# Mutations of a minibinder against a Thermocrispum DUF6188 family protein

Target, a DUF6188 family protein from Thermocrispum: MDLGVAGQFIAEATGEFALVVRTDGGVEVRVESDFTVSGNRGTVTYSPDTITDSTVFNWLVGKRIIAAVVDDAGALTMTLADGTKISVPPDEEFEAWTLAGPGARKIVSMPGGELTVFSGDK

Starting 92-residue minibinder: GEEERMRALLDLYLANIRELMAVYYSYLKEMRALGASEEDKARHKEQLEEFRRQLYAVYKEGDAAKLRALFKELRAKLIALGDEIVAKARGQ

This is the structural model for those sequences.
């Protein structure tokens, strides 16, 4: 599934309790489970509830999203123009990530990776 | 049909509970800004994780009455956390 955010820029990125990315297209992606950030300087795995500095991801602000896709297992991969990749595997116990978008669009990565999609616009 | 109406009701309750959870997260951020102890942080974390486990188990069961009960429970937790915030801000 393509999340439809390619070409949008990250307007806000905060890291306390969750990674929360908000785009200039009015989309919010909230990551509430373990995720990785990879790029030219290597790969780091984060657990959202252990991140106490809300500014740790401020460096993401202003970067352009070139892809945000969900595979058949419910894993989210967001790729940025600078080569940064944010990867969110499904979580067996909790919702791994959610999307809120314009027109009351919402997507929930349910425990186990199945998606629940709430259509706002018809 | 009745099955479609029930699914819509379950999804409405889940969406509303998730909006209330967003408010609860903002209150947790405020408690940490006010200097919550490590013991408080651990308690808040455990309470939220237990609630989340119950939420998705009940949603998968398809029990709208239980989802409504979880909404009331989360509202009560939010009120209690708000009281903690006020007490801590006043030095109590």
């Amino acid at each position: 599934m393509d999340l439809g955010v390619a070409g949008q820029f990250i307007a806000e990125a905060t890291g306390e309790f969750a990674l929360v990315v908000r785009t200039d297209g009015g989309v919010e992606v909230r990551v509430e489970s373990d995720f990785t950030v990879s790029g030219n300087r290597g790969t780091v795995t984060y657990s959202p509830d252990t991140i106490t500095d809300s500014t740790v991801f401020n460096w993401l602000v202003g970067k352009r999203i070139i892809a945000a896709v969900v595979d058949d297992a419910g894993a989210l991969t967001m790729t940025l123009a600078d080569g940064t990749k944010i990867s969110v595997p499904p979580d067996e116990e909790f919702e791994a990530w959610t999307l809120a978008g314009p027109g009351a669009r919402k997507i929930v990565s349910m425990p186990g990776g199945e998606l629940t999609v709430f259509s706002g616009d018809k | 049909g009745e099955e479609e109406r029930m699914r819509a009701l379950l999804d409405l309750y889940l969406a509303n509970i998730r909006e209330l959870m967003a408010v609860y997260y903002s209150y947790l951020k405020e408690m940490r800004a006010l200097g919550a102890s490590e013991e408080d942080k651990a308690r808040h974390k455990e309470q939220l994780e237990e609630f989340r486990r119950q939420l998705y188990a009940v949603y998968k069961e398809g029990d709208a009455a239980k989802l409504r009960a979880l909404f009331k429970e989360l509202r009560a937790k939010l009120i209690a956390l708000g009281d903690e915030i006020v007490a801590k801000a006043r030095g109590q």

The target site comprised strand residues (Arg30, Thr98, Lys106, Val108, Met110, Thr116, Phe118), loop residues (Glu16, Phe17, Glu32, Thr52, Glu93, Phe94, Glu95, Ala104, Pro111) and helical Pro48 and Asp49. All structures and binding effects described here were computed rather than measured. Each mutant was built from the current lead, initially the starting design, and compared with it.

## K45L and R52K

Binder Lys45 and Arg52, in helix 2, became leucine and lysine. Neither had assignable contacts, because the starting design could not be placed reliably on the target. Once both mutations were introduced, the design became a weaker predicted binder. Its placement remained uncertain, leaving no structural explanation, and the starting design was retained.

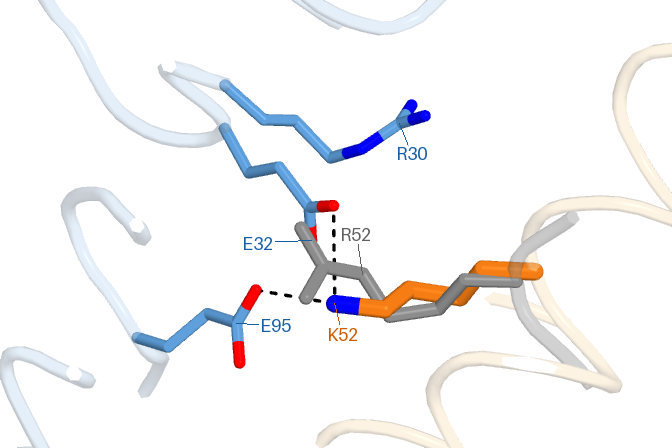
R52K near target Arg30, Glu32 and Glu95, with the old binder overlaid on the new pose; the old side chain is gray, the new one orange and target residues blue. These views use one predicted model apiece and draw its polar contacts as dashes; the text goes by what most predictions agree on, which may be fewer bonds.

## M21R

Binder Met21, in helix 1 and likewise without assignable contacts, became arginine. Once M21R was in the sequence, predicted affinity was far higher. The binder now adopted a well-defined pose, with Arg21 lying against target Glu32, forming a salt bridge to it and hydrogen bonding to its backbone. A long, cationic hydrogen-bond donor probably anchored the helix at this acidic loop in a way methionine could not. This mutant became the current lead.

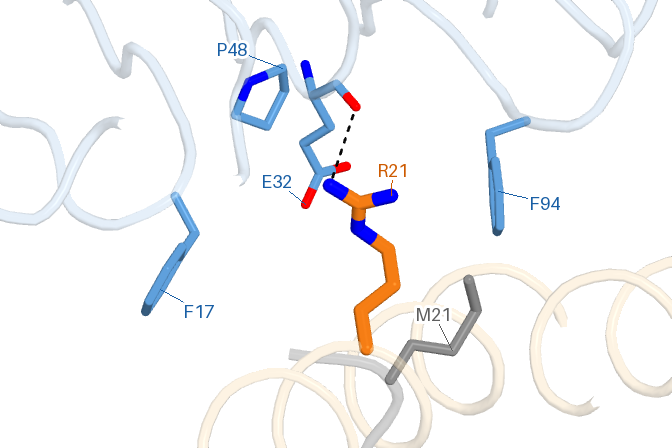
M21R near target Phe17, Glu32, Pro48 and Phe94, with the old binder overlaid on the new pose.

## R7K and I17R

In binder helix 1, Arg7 rested on target Ala104 and Phe118, while Ile17 grazed target Phe94 and Glu95. For the R7K/I17R variant, predicted affinity held steady. Lys7 kept its predecessor's contacts but approached the like-charged target Lys106. Arg17 formed salt bridges with target Glu32 and Glu95, while binder Arg18 and Arg21 lost hydrogen bonds to target Thr98 and the Glu32 backbone, respectively. Gains and losses may have cancelled, and the lead was unchanged.

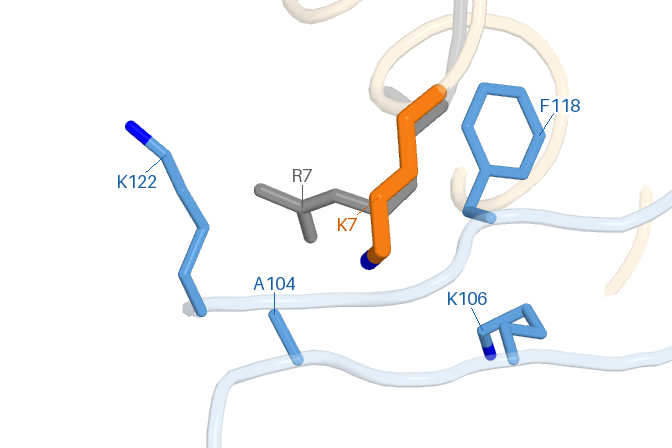
R7K with target Ala104, Lys106, Phe118 and Lys122.

## L14K

Binder Leu14, in helix 1, lay against target Glu95 and Val108. For this binder, L14K was predicted to hinder binding. Lys14 formed a salt bridge with Glu95 but left Val108, and binder Arg18 lost its salt bridge to target Glu32 and hydrogen bond to Thr98. The new ion pair apparently did not repay the loss of nonpolar contact and the disruption one helical turn away. Leu14 was retained.

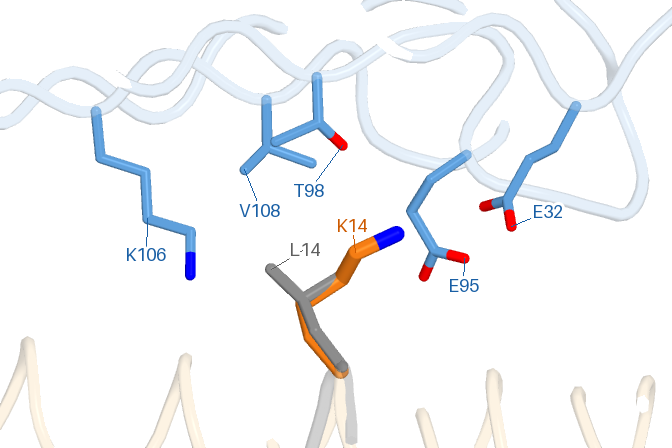
L14K with target Glu32, Glu95, Thr98, Lys106 and Val108.

## I17Y and R21N

Binder Ile17, at the edge of target Phe94 and Glu95, became tyrosine, and Arg21, paired with target Glu32, became asparagine. Our calculations indicated that the pair was neutral toward complex formation. Asn21 only brushed Glu32, whereas Tyr17 lay against Glu95 and hydrogen bonded to it. Binder Leu10 and Tyr59 also gained contact with target Val108 and Met110, respectively. These gains may have offset the lost salt bridge, so Arg21 was not indispensable in this setting. The mutant was not adopted.

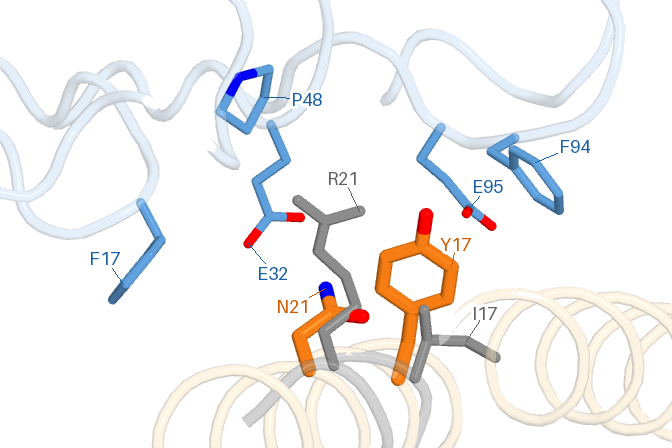
R21N and I17Y with target Phe17, Glu32, Pro48, Phe94 and Glu95.

## D11M and Y59F

Binder Asp11, in helix 1, formed a salt bridge with target Lys106, and Tyr59, in helix 2, lightly touched target Met110. Once D11M and Y59F were introduced, the design became a weaker predicted binder. Met11 lay against Lys106 without balancing its charge, while Phe59 remained marginal. Binder Arg18 now sat near Lys106, and Arg21 lost its salt bridge to target Glu32. Removing the lysine's polar partner was a plausible cause, although neither mutation was tested alone. Both were discarded.

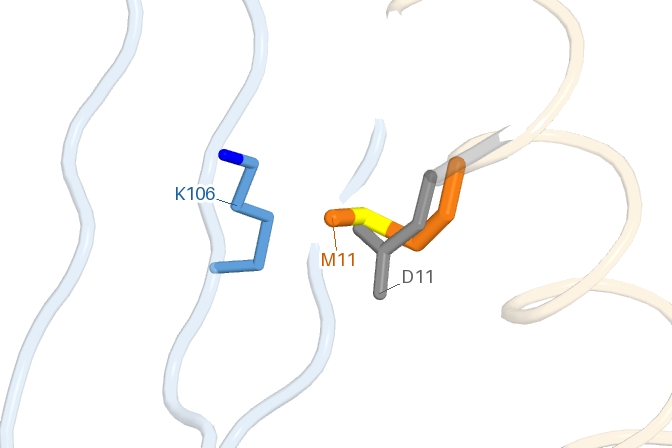
D11M with target Lys106.

## D11N and Y25R

Binder Asp11, the partner of target Lys106, became asparagine. Tyr25, in helix 1, which contacted target Phe17 and Asp49 and hydrogen bonded to the latter, became arginine. With both mutations in the sequence, predicted affinity was essentially unchanged. Asn11 hydrogen bonded to Lys106, suggesting that an uncharged polar partner could suffice. Arg25 stayed on Phe17 and formed a salt bridge with Asp49, although binder Arg21 lost its bridge to target Glu32. The lead was kept.

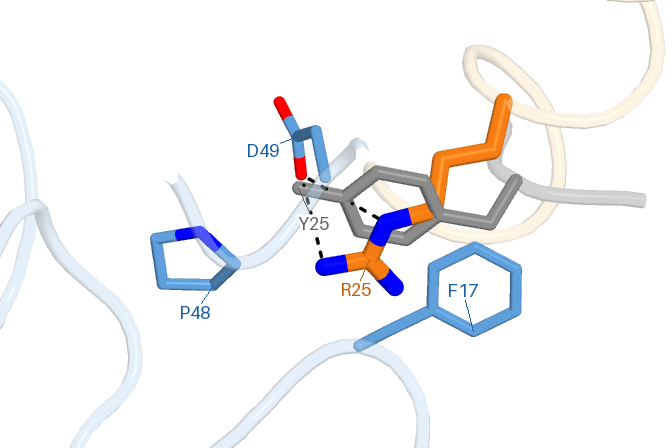
Y25R with target Phe17, Pro48 and Asp49.

## I17L and Y24F

In binder helix 1, Ile17 skimmed target Phe94 and Glu95, and Tyr24 skimmed target Asp49. For the I17L/Y24F variant, predicted affinity declined. Leu17 settled against Phe94, but Phe24 made no persistent target contact, and binder Leu28 lost touch with Asp49. Removing a hydroxyl near that carboxylate may have been unfavorable, but these small changes did not clearly explain the result. Neither mutation was kept.

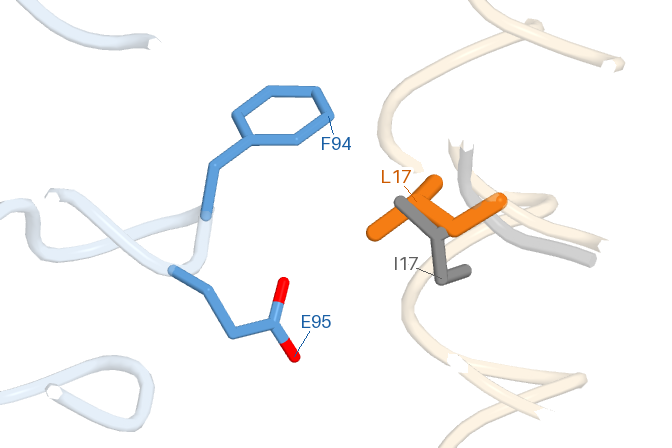
I17L with target Phe94 and Glu95.

## M6A and K29E

Toward opposite ends of binder helix 1, Met6 rested on target Phe118, while Lys29 contacted target Phe17 and formed a salt bridge with Glu16. For this binder, M6A with K29E was predicted to be binding-neutral. Both new residues kept the aromatic contacts, but the Glu16 bridge disappeared, as did that between binder Arg21 and target Glu32. Tolerance of a charge reversal suggested that the Glu16 pairing contributed little. The lead was unchanged.

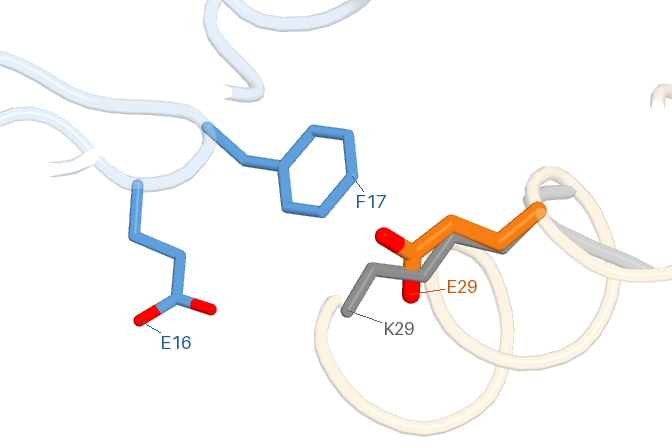
K29E with target Glu16 and Phe17.

## Y25R

Binder Tyr25, which lay against target Phe17 and hydrogen bonded to Asp49, was changed to arginine alone. Our calculations indicated that Y25R was neutral toward complex formation. Arg25 contacted Phe17, hydrogen bonded to its backbone and paired with Asp49. However, binder Arg21 and Lys29 lost their salt bridges to target Glu32 and Glu16, so the mutation appeared to exchange interactions without net benefit. Tyr25 was retained.

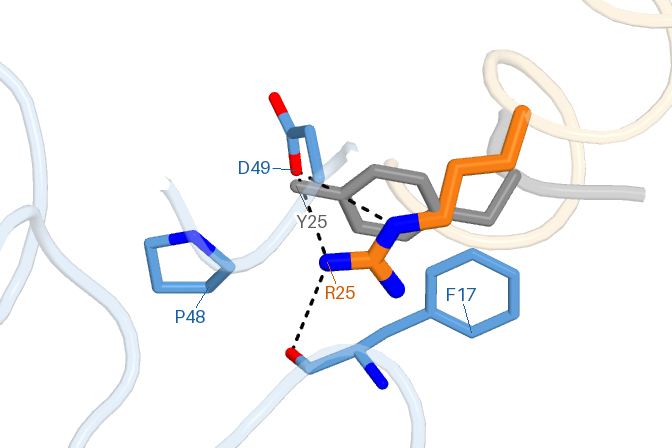
Y25R with target Phe17, Pro48 and Asp49.

## M6K and I17V

Binder Met6, on target Phe118, became lysine, and Ile17, bordering target Phe94 and Glu95, became valine. Once these mutations were introduced, the design became a tighter predicted binder. Lys6 still rested on Phe118, presumably through its methylene groups, and Val17 remained marginal. Binder Arg21 gained contact with Phe94. The smaller valine may have made room for it, but the contributions of the mutations could not be separated. This mutant became the current lead.

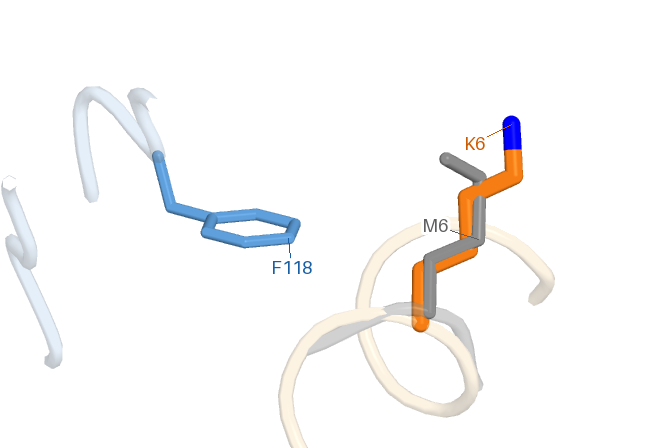
M6K with target Phe118.

## Y25I

Binder Tyr25 still bridged target Phe17 and Asp49 in the current lead. Once Y25I was in the sequence, predicted affinity was about the same. Ile25 kept only the Phe17 contact, while neighboring binder Tyr24 took up a hydrogen bond to Asp49. Tyrosine, arginine and isoleucine had all touched Phe17, suggesting that covering this ring mattered more than any particular polar group. The mutant was not adopted.

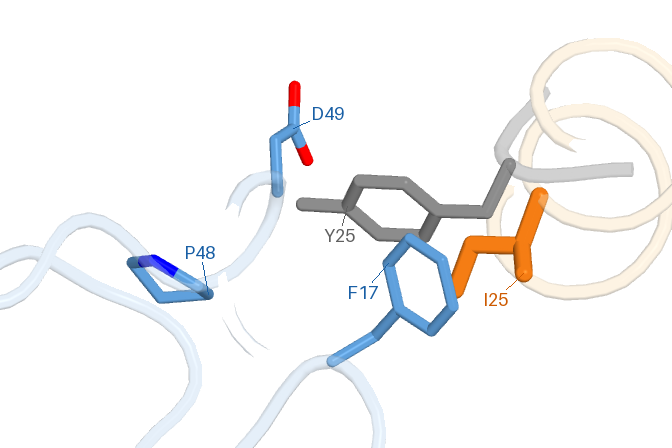
Y25I with target Phe17, Pro48 and Asp49.

## R52N

Binder Arg52, in helix 2, lay against target Glu93, Phe94 and Pro111, engaging Glu93 through both a salt bridge and a backbone hydrogen bond. For the R52N variant, predicted affinity held steady. Asn52 preserved the backbone bond and the Phe94 contact, and an unfavorable approach of binder Glu49 to target Glu93 disappeared. The salt bridge therefore seemed dispensable, perhaps because that repulsion was also relieved. Arg52 stayed in the lead.

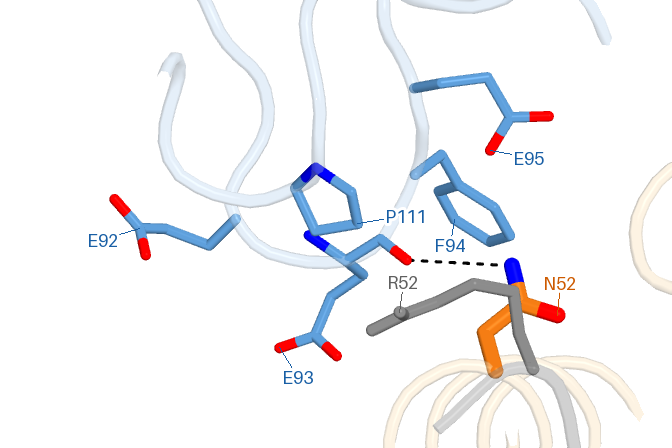
R52N with target Glu92, Glu93, Phe94, Glu95 and Pro111.

## Y13H

Binder Tyr13, in helix 1, lay against target Glu95 and hydrogen bonded to it. For this binder, Y13H was predicted to help binding. His13 kept the hydrogen bond with less bulk. Binder Arg52 gained a salt bridge to Glu95, and Tyr56 reached target Pro111. Binder Arg21 left target Phe94 and moved its backbone hydrogen bond from target Glu32 to Phe17. The smaller ring probably gave helix 2 better access to the Glu95 loop. This mutant became the current lead.

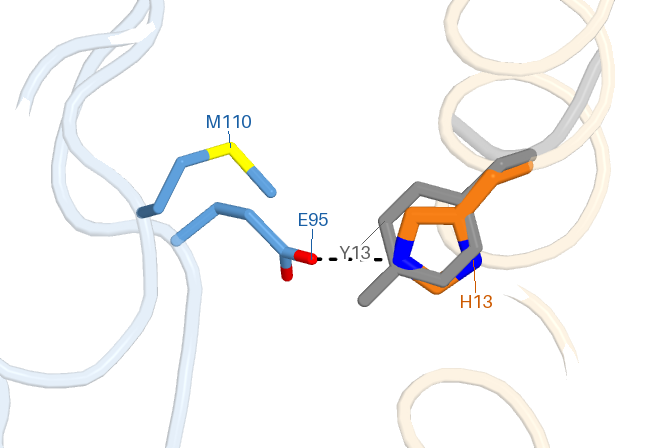
Y13H with target Glu95 and Met110.

## R21V and K45A

Binder Arg21 formed a salt bridge with target Glu32 and a hydrogen bond to the Phe17 backbone, while Lys45, in helix 2, paired with target Asp49. Our calculations indicated that R21V with K45A strongly disfavored complex formation. Neither short, nonpolar replacement maintained a target contact, and the pose shifted. Binder Leu14 left target Val108, Tyr25 lost its hydrogen bond to Asp49, and Lys29 left Phe17. Removing both cationic anchors probably released the binder from its position, although their individual shares were unknown. The mutant was discarded.

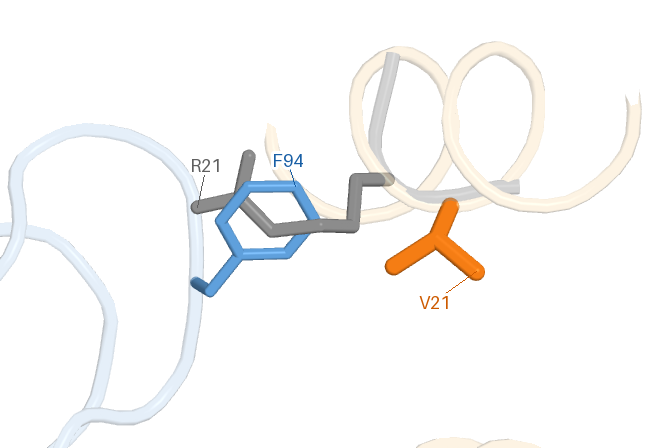
R21V near target Phe94, with the old binder overlaid on the new pose.

## V17S and Y59H

Binder Val17 grazed target Glu95, and Tyr59 now rested on target Met110. Once V17S and Y59H were introduced, the design became neither a tighter nor a weaker predicted binder. Neither new residue held a lasting target contact, but binder Leu10, Arg18 and Arg53 gained contacts with target Val108, Glu32 and Phe94, respectively. These adjustments may have compensated for modest losses. The lead was kept.

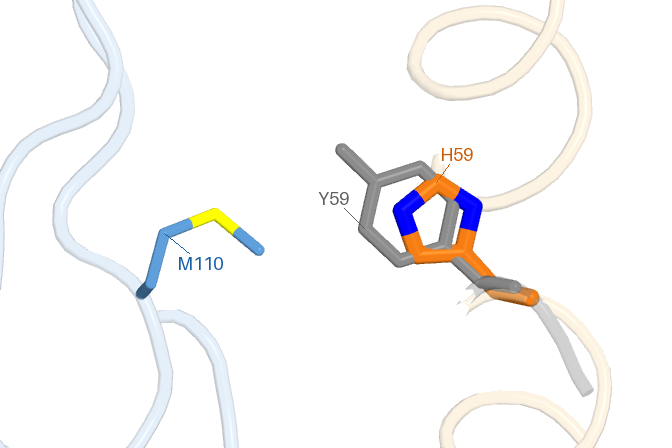
Y59H with target Met110.

## R7K

Binder Arg7, resting on target Phe118, was changed to lysine alone. Once R7K was in the sequence, predicted affinity was essentially unchanged. Lys7 kept that contact and added target Ala104, but approached the positive charge of target Lys106. Either long side chain apparently served against the aromatic ring, and Arg7 was retained.

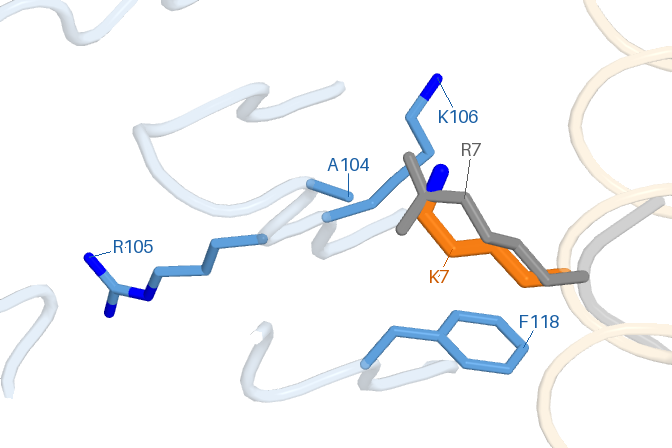
R7K with target Ala104, Arg105, Lys106 and Phe118.

## Final design and preferences of the target

The best design carried M6K, Y13H, I17V and M21R. It had a confidently modelled interface and was predicted to bind far better than the starting design.

Final sequence: GEEERKRALLDLHLANVRELRAVYYSYLKEMRALGASEEDKARHKEQLEEFRRQLYAVYKEGDAAKLRALFKELRAKLIALGDEIVAKARGQ

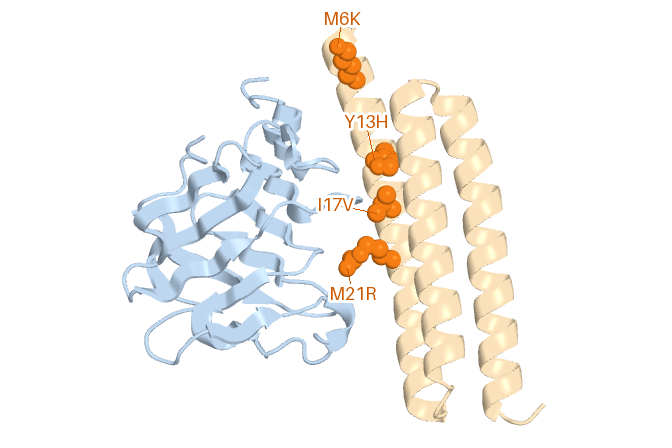
The whole final complex, with the target in pale blue, the binder in pale orange and side chains differing from the start as orange spheres.

The predictions favored a binder whose helices combined nonpolar contact with polar groups directed at the target's acidic residues. Arginine at binder position 21, facing target Glu32, gave the largest gain. Binder Arg18 also engaged Glu32 and Thr98, while Lys45 paired with target Asp49. Near target Glu95, a compact hydrogen-bonding histidine at position 13 was preferred to tyrosine.

On the target's strands, the models favored leucine at binder position 14 against Val108 and a polar partner, aspartate or asparagine, at position 11 for Lys106. Binder Leu10 covered target Met110, Thr116 and Phe118, and Tyr56 covered Met110 and Pro111, although neither was varied. Binder positions 7, 25 and 52 accepted substitutes that preserved contact with target Phe118, Phe17 and Phe94, respectively. Lys6 and Val17 were favored as a pair.

The predictions argued against lysine at position 14, the combinations D11M/Y59F and I17L/Y24F, and especially short nonpolar residues at both 21 and 45. New salt bridges brought no predicted benefit where neighboring interactions were lost in exchange.